User: The target is bacterial inosine-5'-monophosphate dehydrogenase.

Target sequence: MQVGDIMHTDVKTASPNDTFADVAKIMHRHGISSVVVLDGAKLRGIVTERDIVNLVAAGGDPHTVRVEHGMTRRDLVTVSPKTDIAEAAELMVARNIRHLPVADTRGRVVGIISIRDLTRWAAEELSGGHEMPDIARSHKALRAANELAKKRRRGA

Starting binder: SEARKKFLKRFYRVIDSNDPRMEDIVFYYVLAQKNPKLSKEEKEEYKKYLLLELEEVVEDIEKNQ

The two are predicted to dock like this:
Amino acid sequence: MQVGDIMHTDVKTASPNDTFADVAKIMHRHGISSVVVLDGAKLRGIVTERDIVNLVAAGGDPHTVRVEHGMTRRDLVTVSPKTDIAEAAELMVARNIRHLPVADTRGRVVGIISIRDLTRWAAEELSGGHEMPDIARSHKALRAANELAKKRRRGA
Amino acid sequence: SEARKKFLKRFYRVIDSNDPRMEDIVFYYVLAQKNPKLSKEEKEEYKKYLLLELEEVVEDIEKNQ
């Protein structure tokens, strides 16, 4: 399962000169929580709902502050459509990020994927081909399996 | 299956809560599936456990809506 199988290709974008209010309107109109910032075809950053909340909490005026001055730029990270979903999930956790722009081999943004998309995918994978378990039966054995996964996460 | 469809309908209704417990389940699933020391049977048992945990999280979110 690759990023390209579940990514959103209708990427909503903003320019560096747009205000945070302009971006908030895009988010609201389309029901999305992040907007990719492009300067032409060049990826400049991403604005998330968290960035808007942080701006307002810091006393910024979203109607005047341009996104290039407050957007997420720190270790700007992308994946390719061929990236494995597991790798994308690991990257989001390792970098404490919730959205990944998807870029082609030329560096152009061709999609976006979020932790919500991965959560949807995982729920569909976990529930596929299995009977819903009886909660009362196997708690003790399942706890042991969960402890193994926690140790793996810390060692990764 | 009908149980799967019923569960997914409930899940889709609460996914927008952005509850971090649902996100943690994604991470645990990915780590378990990539673990070369887990047998195929152990991976399947762990998937059943994670589905149970996800159902419990969904139910808890539904109670707090």

Model: All structures and binding effects described here are computed predictions, and none has been measured.

User: Binder F11, in helix 1, rests against target T119, R120 and A123. What does F11D do?

Model: Predicted affinity is much lower, and the model finds no reliable binding pose. Aspartate probably puts a charge where the target needs broad nonpolar cover. The starting binder remains the working design.

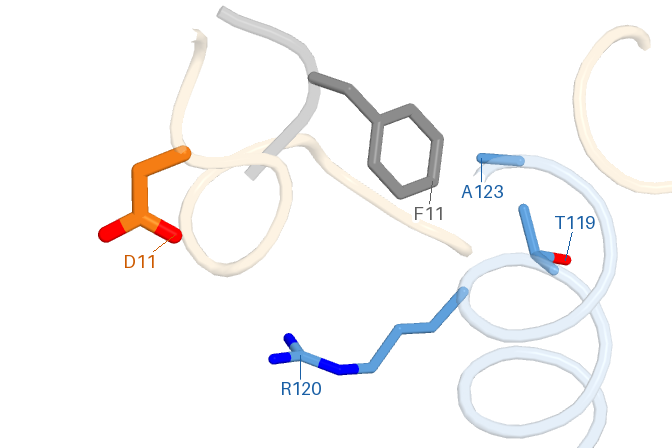
F11D laid onto the earlier pose beside T119, R120 and A123, with the old side chain gray, the new one orange and target residues blue. These views use one predicted model apiece and draw its polar contacts as dashes; the text goes by what most predictions agree on, which may be fewer bonds.

User: What about F11Y+L31N? Binder L31, in helix 2, touches target R152.

Model: The pair is predicted to be harmful and is dropped. Y11 hydrogen-bonds to target T119 but leaves R120, while N31 makes no lasting contact. Lost nonpolar packing may outweigh the new bonds, though either mutation could be responsible.

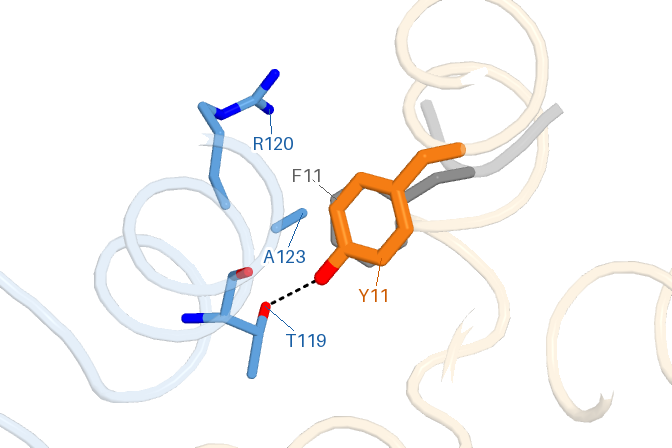
F11Y with target T119, R120 and A123.

User: Binder L8, in helix 1, lies against target A123 and E124. How does L8E fare?

Model: It is far less likely to bind, by the model, and is set aside. No convincing pose emerges. Glutamate plausibly spoils the nonpolar contact and repels target E124.

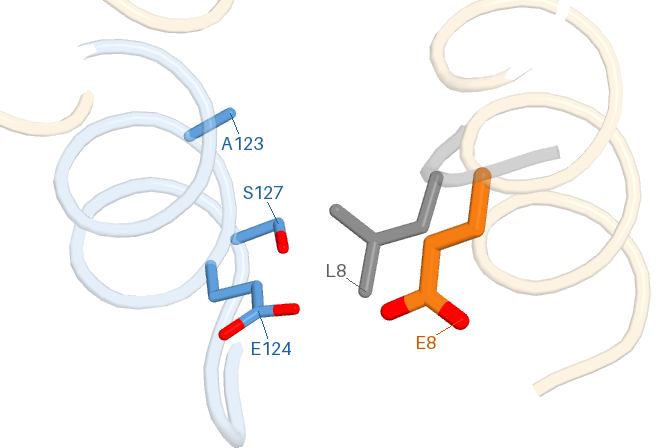
L8E with target A123, E124 and S127.

User: And F7I+K48R? Binder F7, in helix 1, meets target S127 and M132, while K48, in helix 3, has no stable contact.

Model: This is predicted to be severely damaging, so neither is kept. The binder's placement becomes uncertain. Isoleucine may lack the ring's reach, but K48R could also contribute.

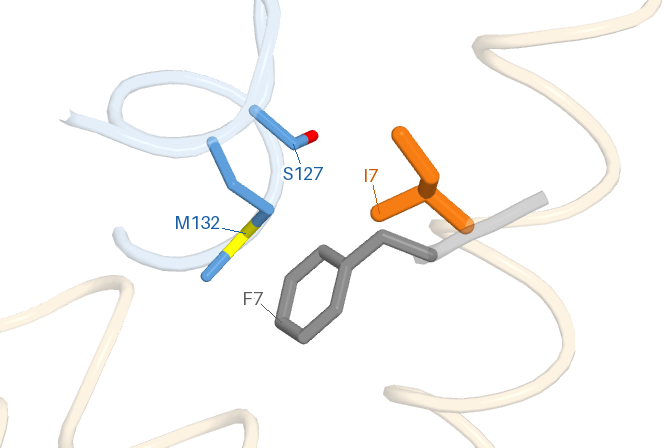
F7I with target S127 and M132.

User: In R4Y+Y46N, binder R4 hydrogen-bonds to target S127 and the E124 backbone and touches G128. Binder Y46 contacts target A145. What happens?

Model: The pair is expected to reduce affinity and is not retained. Y4 lies against target S127, G128 and H130 without those hydrogen bonds, and N46 only grazes L142. Binder F7 also loses its contacts. Any of these losses might matter.

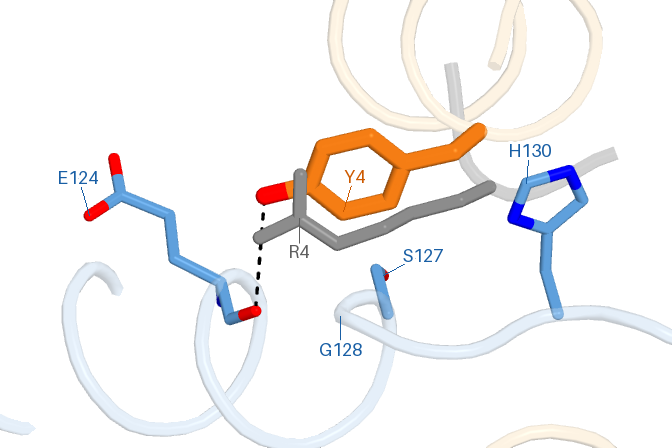
R4Y with target E124, S127, G128 and H130.

User: What about I15L+L31F? Binder I15, in helix 1, touches target R116 and R120, and L31 touches R152.

Model: Predicted affinity is higher, and this becomes the working design. L15 adds target T119 to its contacts, F31 lies against R153, and binder F27 reaches I115. Fuller nonpolar packing may explain the gain, but neither mutation can be credited alone.

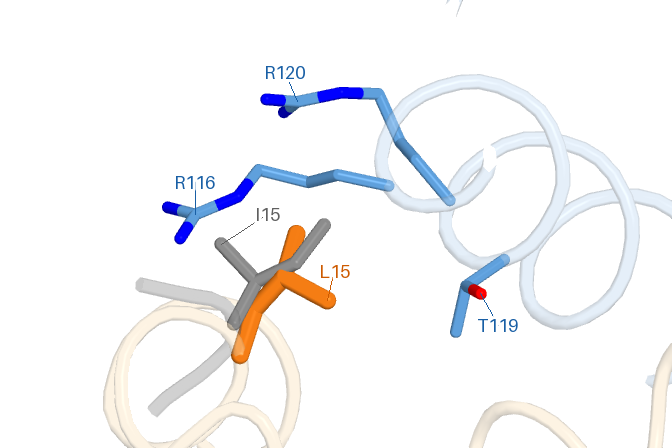
I15L with target R116, T119 and R120.

User: Binder V26, in helix 2, sits against target L118, T119 and A122. What does V26A do?

Model: It is predicted to be helpful and joins the working design. A26 keeps L118 and T119, while binder F27, Y29 and F31 gain target L118, A122 and A89, respectively. Alanine is small and favors helices, so it may let helix 2 settle closer.

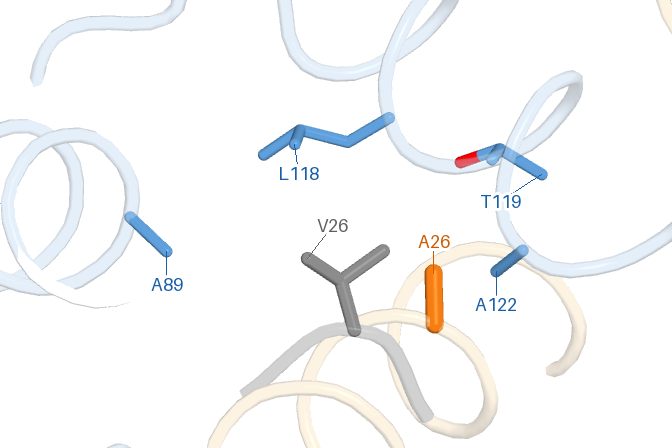
V26A with target A89, L118, T119 and A122.

User: And S1L+L54G? Binder S1, at the chain's start, has no regular contact, and L54, in helix 3, touches target A123.

Model: The model rates this design far less likely to bind and cannot place it reliably, so it is discarded. Glycine removes a nonpolar side chain and may loosen the helix, although S1L's share is unknown.

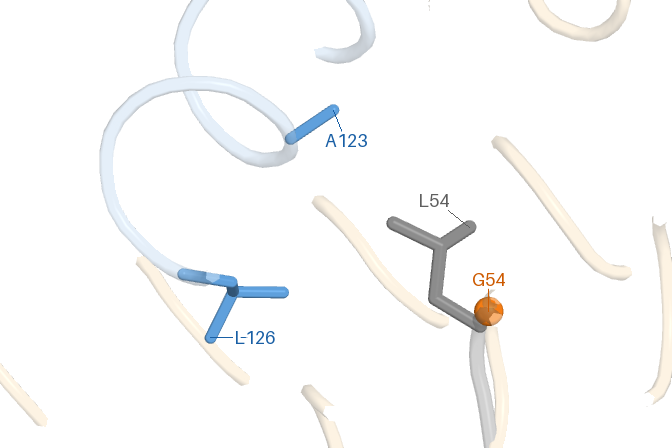
L54G laid onto the earlier pose beside target A123 and L126.

User: How does F11P fare, replacing the binder ring against target T119, R120 and A123?

Model: It is expected to reduce affinity sharply and is left behind. There is no dependable pose. Like aspartate, proline lacks the ring's broad surface, and it probably also distorts helix 1.

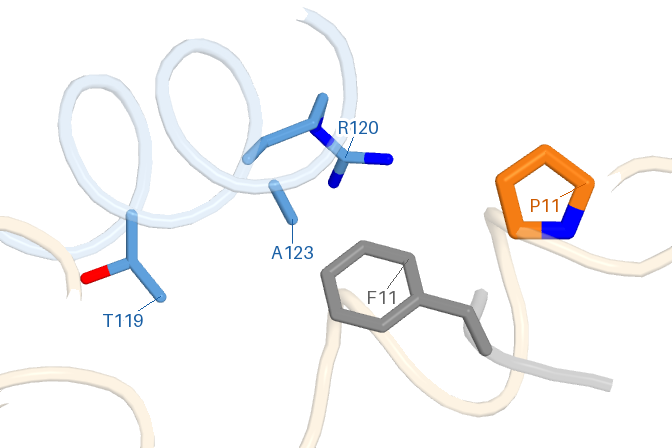
F11P with target T119, R120 and A123.

User: What about F27L+V30I, in helix 2? Binder F27 now contacts target A89, V93, I115, L118 and R153, and V30 contacts I85, A86 and W121.

Model: The pair is predicted to be advantageous, and both enter the working design. L27 keeps V93 and I115, I30 meets A86, L118 and W121, and binder Y28 picks up target R153. Shifting bulk from position 27 to 30 may suit this nonpolar patch, though their separate effects are unknown.

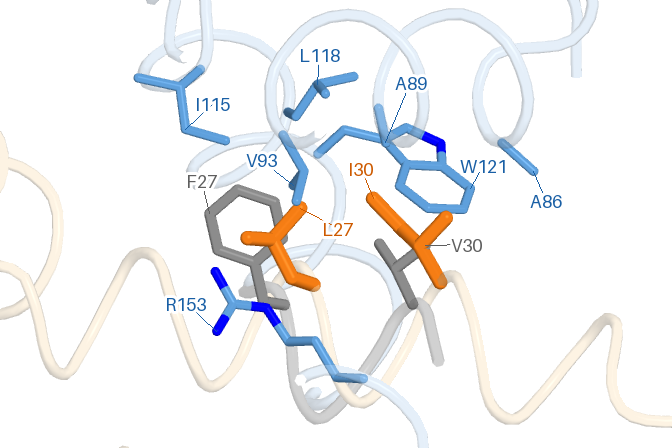
F27L+V30I with target A86, A89, V93, I115, L118, W121 and R153.

User: In K5E+E55M, binder K5 has no consistent contact, and E55, in helix 3, touches target M132. What follows?

Model: Predicted affinity is about the same, so the working design stands. E5 stays off the target, while M55 touches M132 and P133. Reversing the charge at position 5 seems to matter little.

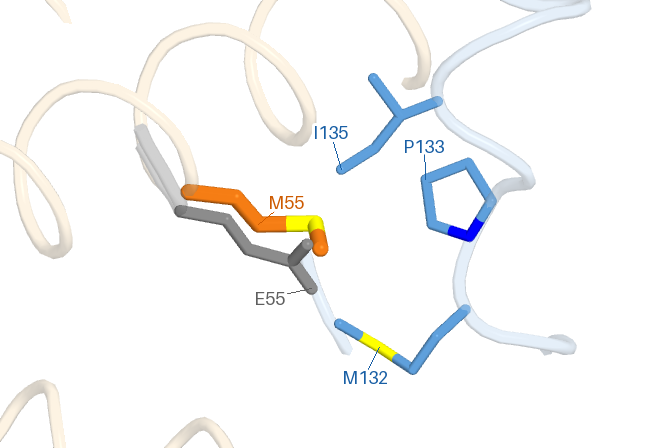
E55M with target M132, P133 and I135.

User: And K34A+E55M? Besides binder E55's contact with target M132, K34 in helix 2 forms a salt bridge with target D84 and touches A86.

Model: The pair is predicted to be tolerated, without a gain, and is not adopted. A34 merely brushes target A86 and R152, and M55 stays on M132. The salt bridge appears dispensable, perhaps because water competes for the charges.

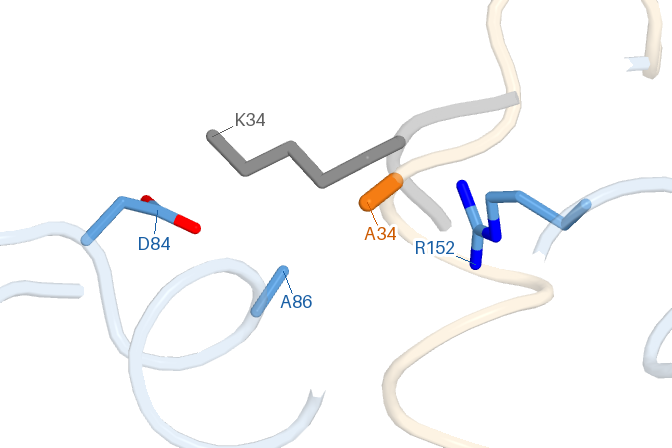
K34A with target D84, A86 and R152.

User: What does E55M do alone, at that contact with target M132?

Model: It is about as likely to bind, by the model, so E55 stays. M55 spreads over target M132, P133 and I135. These added loop contacts bring no predicted benefit, and it is unclear why.

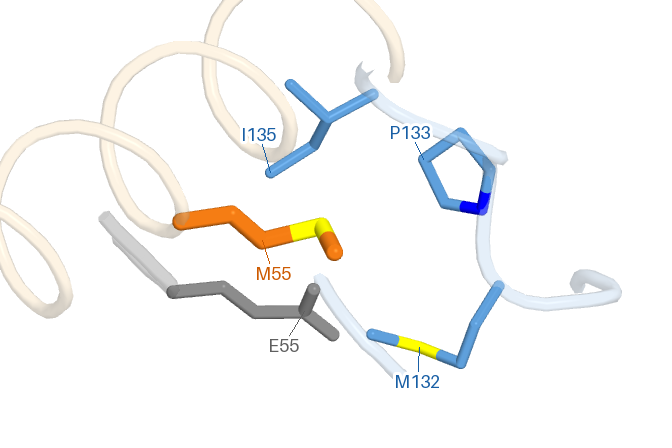
E55M with target M132, P133 and I135.

User: Binder E23, in helix 2, forms a salt bridge with target R98 and touches I115. What about E23T+E55M, which also changes the M132 contact?

Model: This is predicted to be harmless but no better, and is not kept. T23 retains I115 without the salt bridge, and M55 has no persistent contact here. Neither lost interaction seems essential.

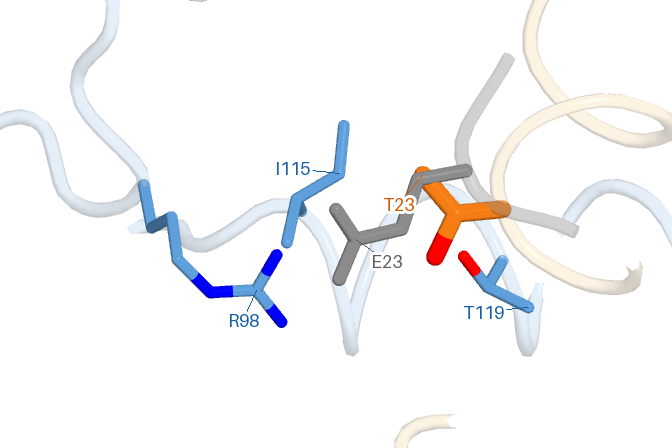
E23T with target R98, I115 and T119.

User: And E23T alone, replacing the binder's partner for target R98 and I115?

Model: Predicted affinity is essentially unchanged, as is the working design. Threonine again touches I115, suggesting that the bridge to R98 adds little.

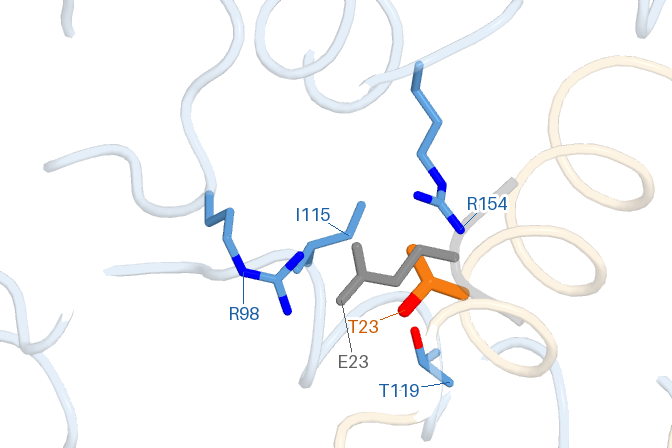
E23T with target R98, I115, T119 and R154.

User: How about A3E+E55M? Binder A3, in helix 1, only skims target M132, which E55 also touches.

Model: The pair is predicted to be neutral and is not carried forward. E3 reaches target M132, and M55 meets M132 and P133. Once more, extra contact with this loop seems to offer little.

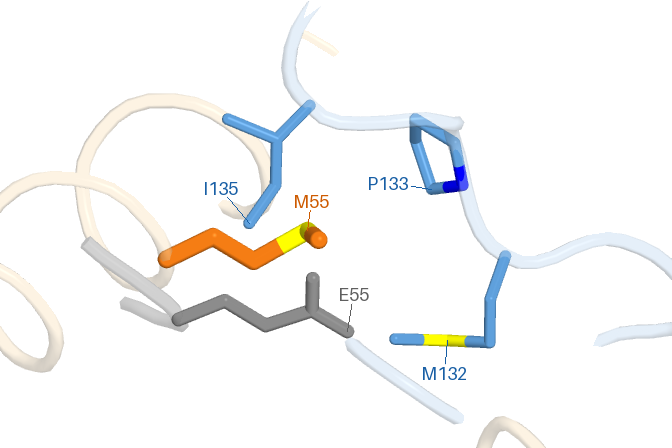
E55M with target M132, P133 and I135.

User: Which design is best overall, and what does this target want?

Model: The best carries I15L+V26A+F27L+V30I+L31F. Its predicted affinity is far higher than the starting binder's, and its interface is modelled with confidence.

Final binder: SEARKKFLKRFYRVLDSNDPRMEDIALYYIFAQKNPKLSKEEKEEYKKYLLLELEEVVEDIEKNQ

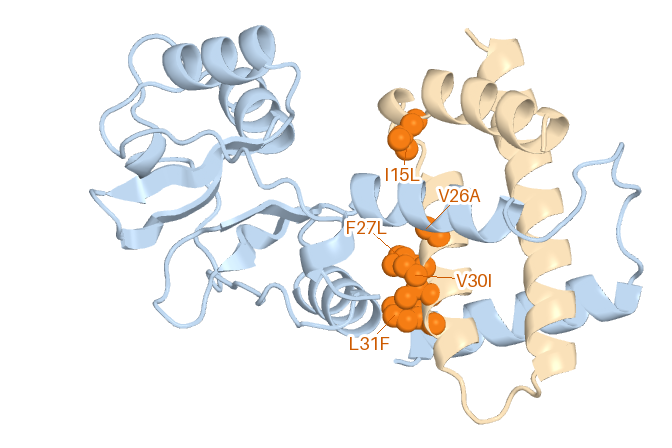
The final complex, with the target pale blue, the binder pale orange and side chains that differ from the start as orange spheres.

The predictions favor nonpolar side chains along the target helix from I115 to S127. In binder helix 1, that means phenylalanine at 11 and leucine at 8. Paired mutations also suggest, less firmly, keeping F7, L15, the hydrogen-bonding R4 and, in helix 3, Y46 and L54.

In helix 2, they favor a small alanine at 26 near target T119, with L27, I30 and F31 together covering the patch around target A86, A89, V93, I115, L118 and W121. Binder positions 3, 5, 23, 34 and 55 appear permissive, with little predicted gain from salt bridges or extra loop contacts there.

The predictions argue against negative charge at binder positions 8 and 11, proline at 11 and, probably, glycine at 54.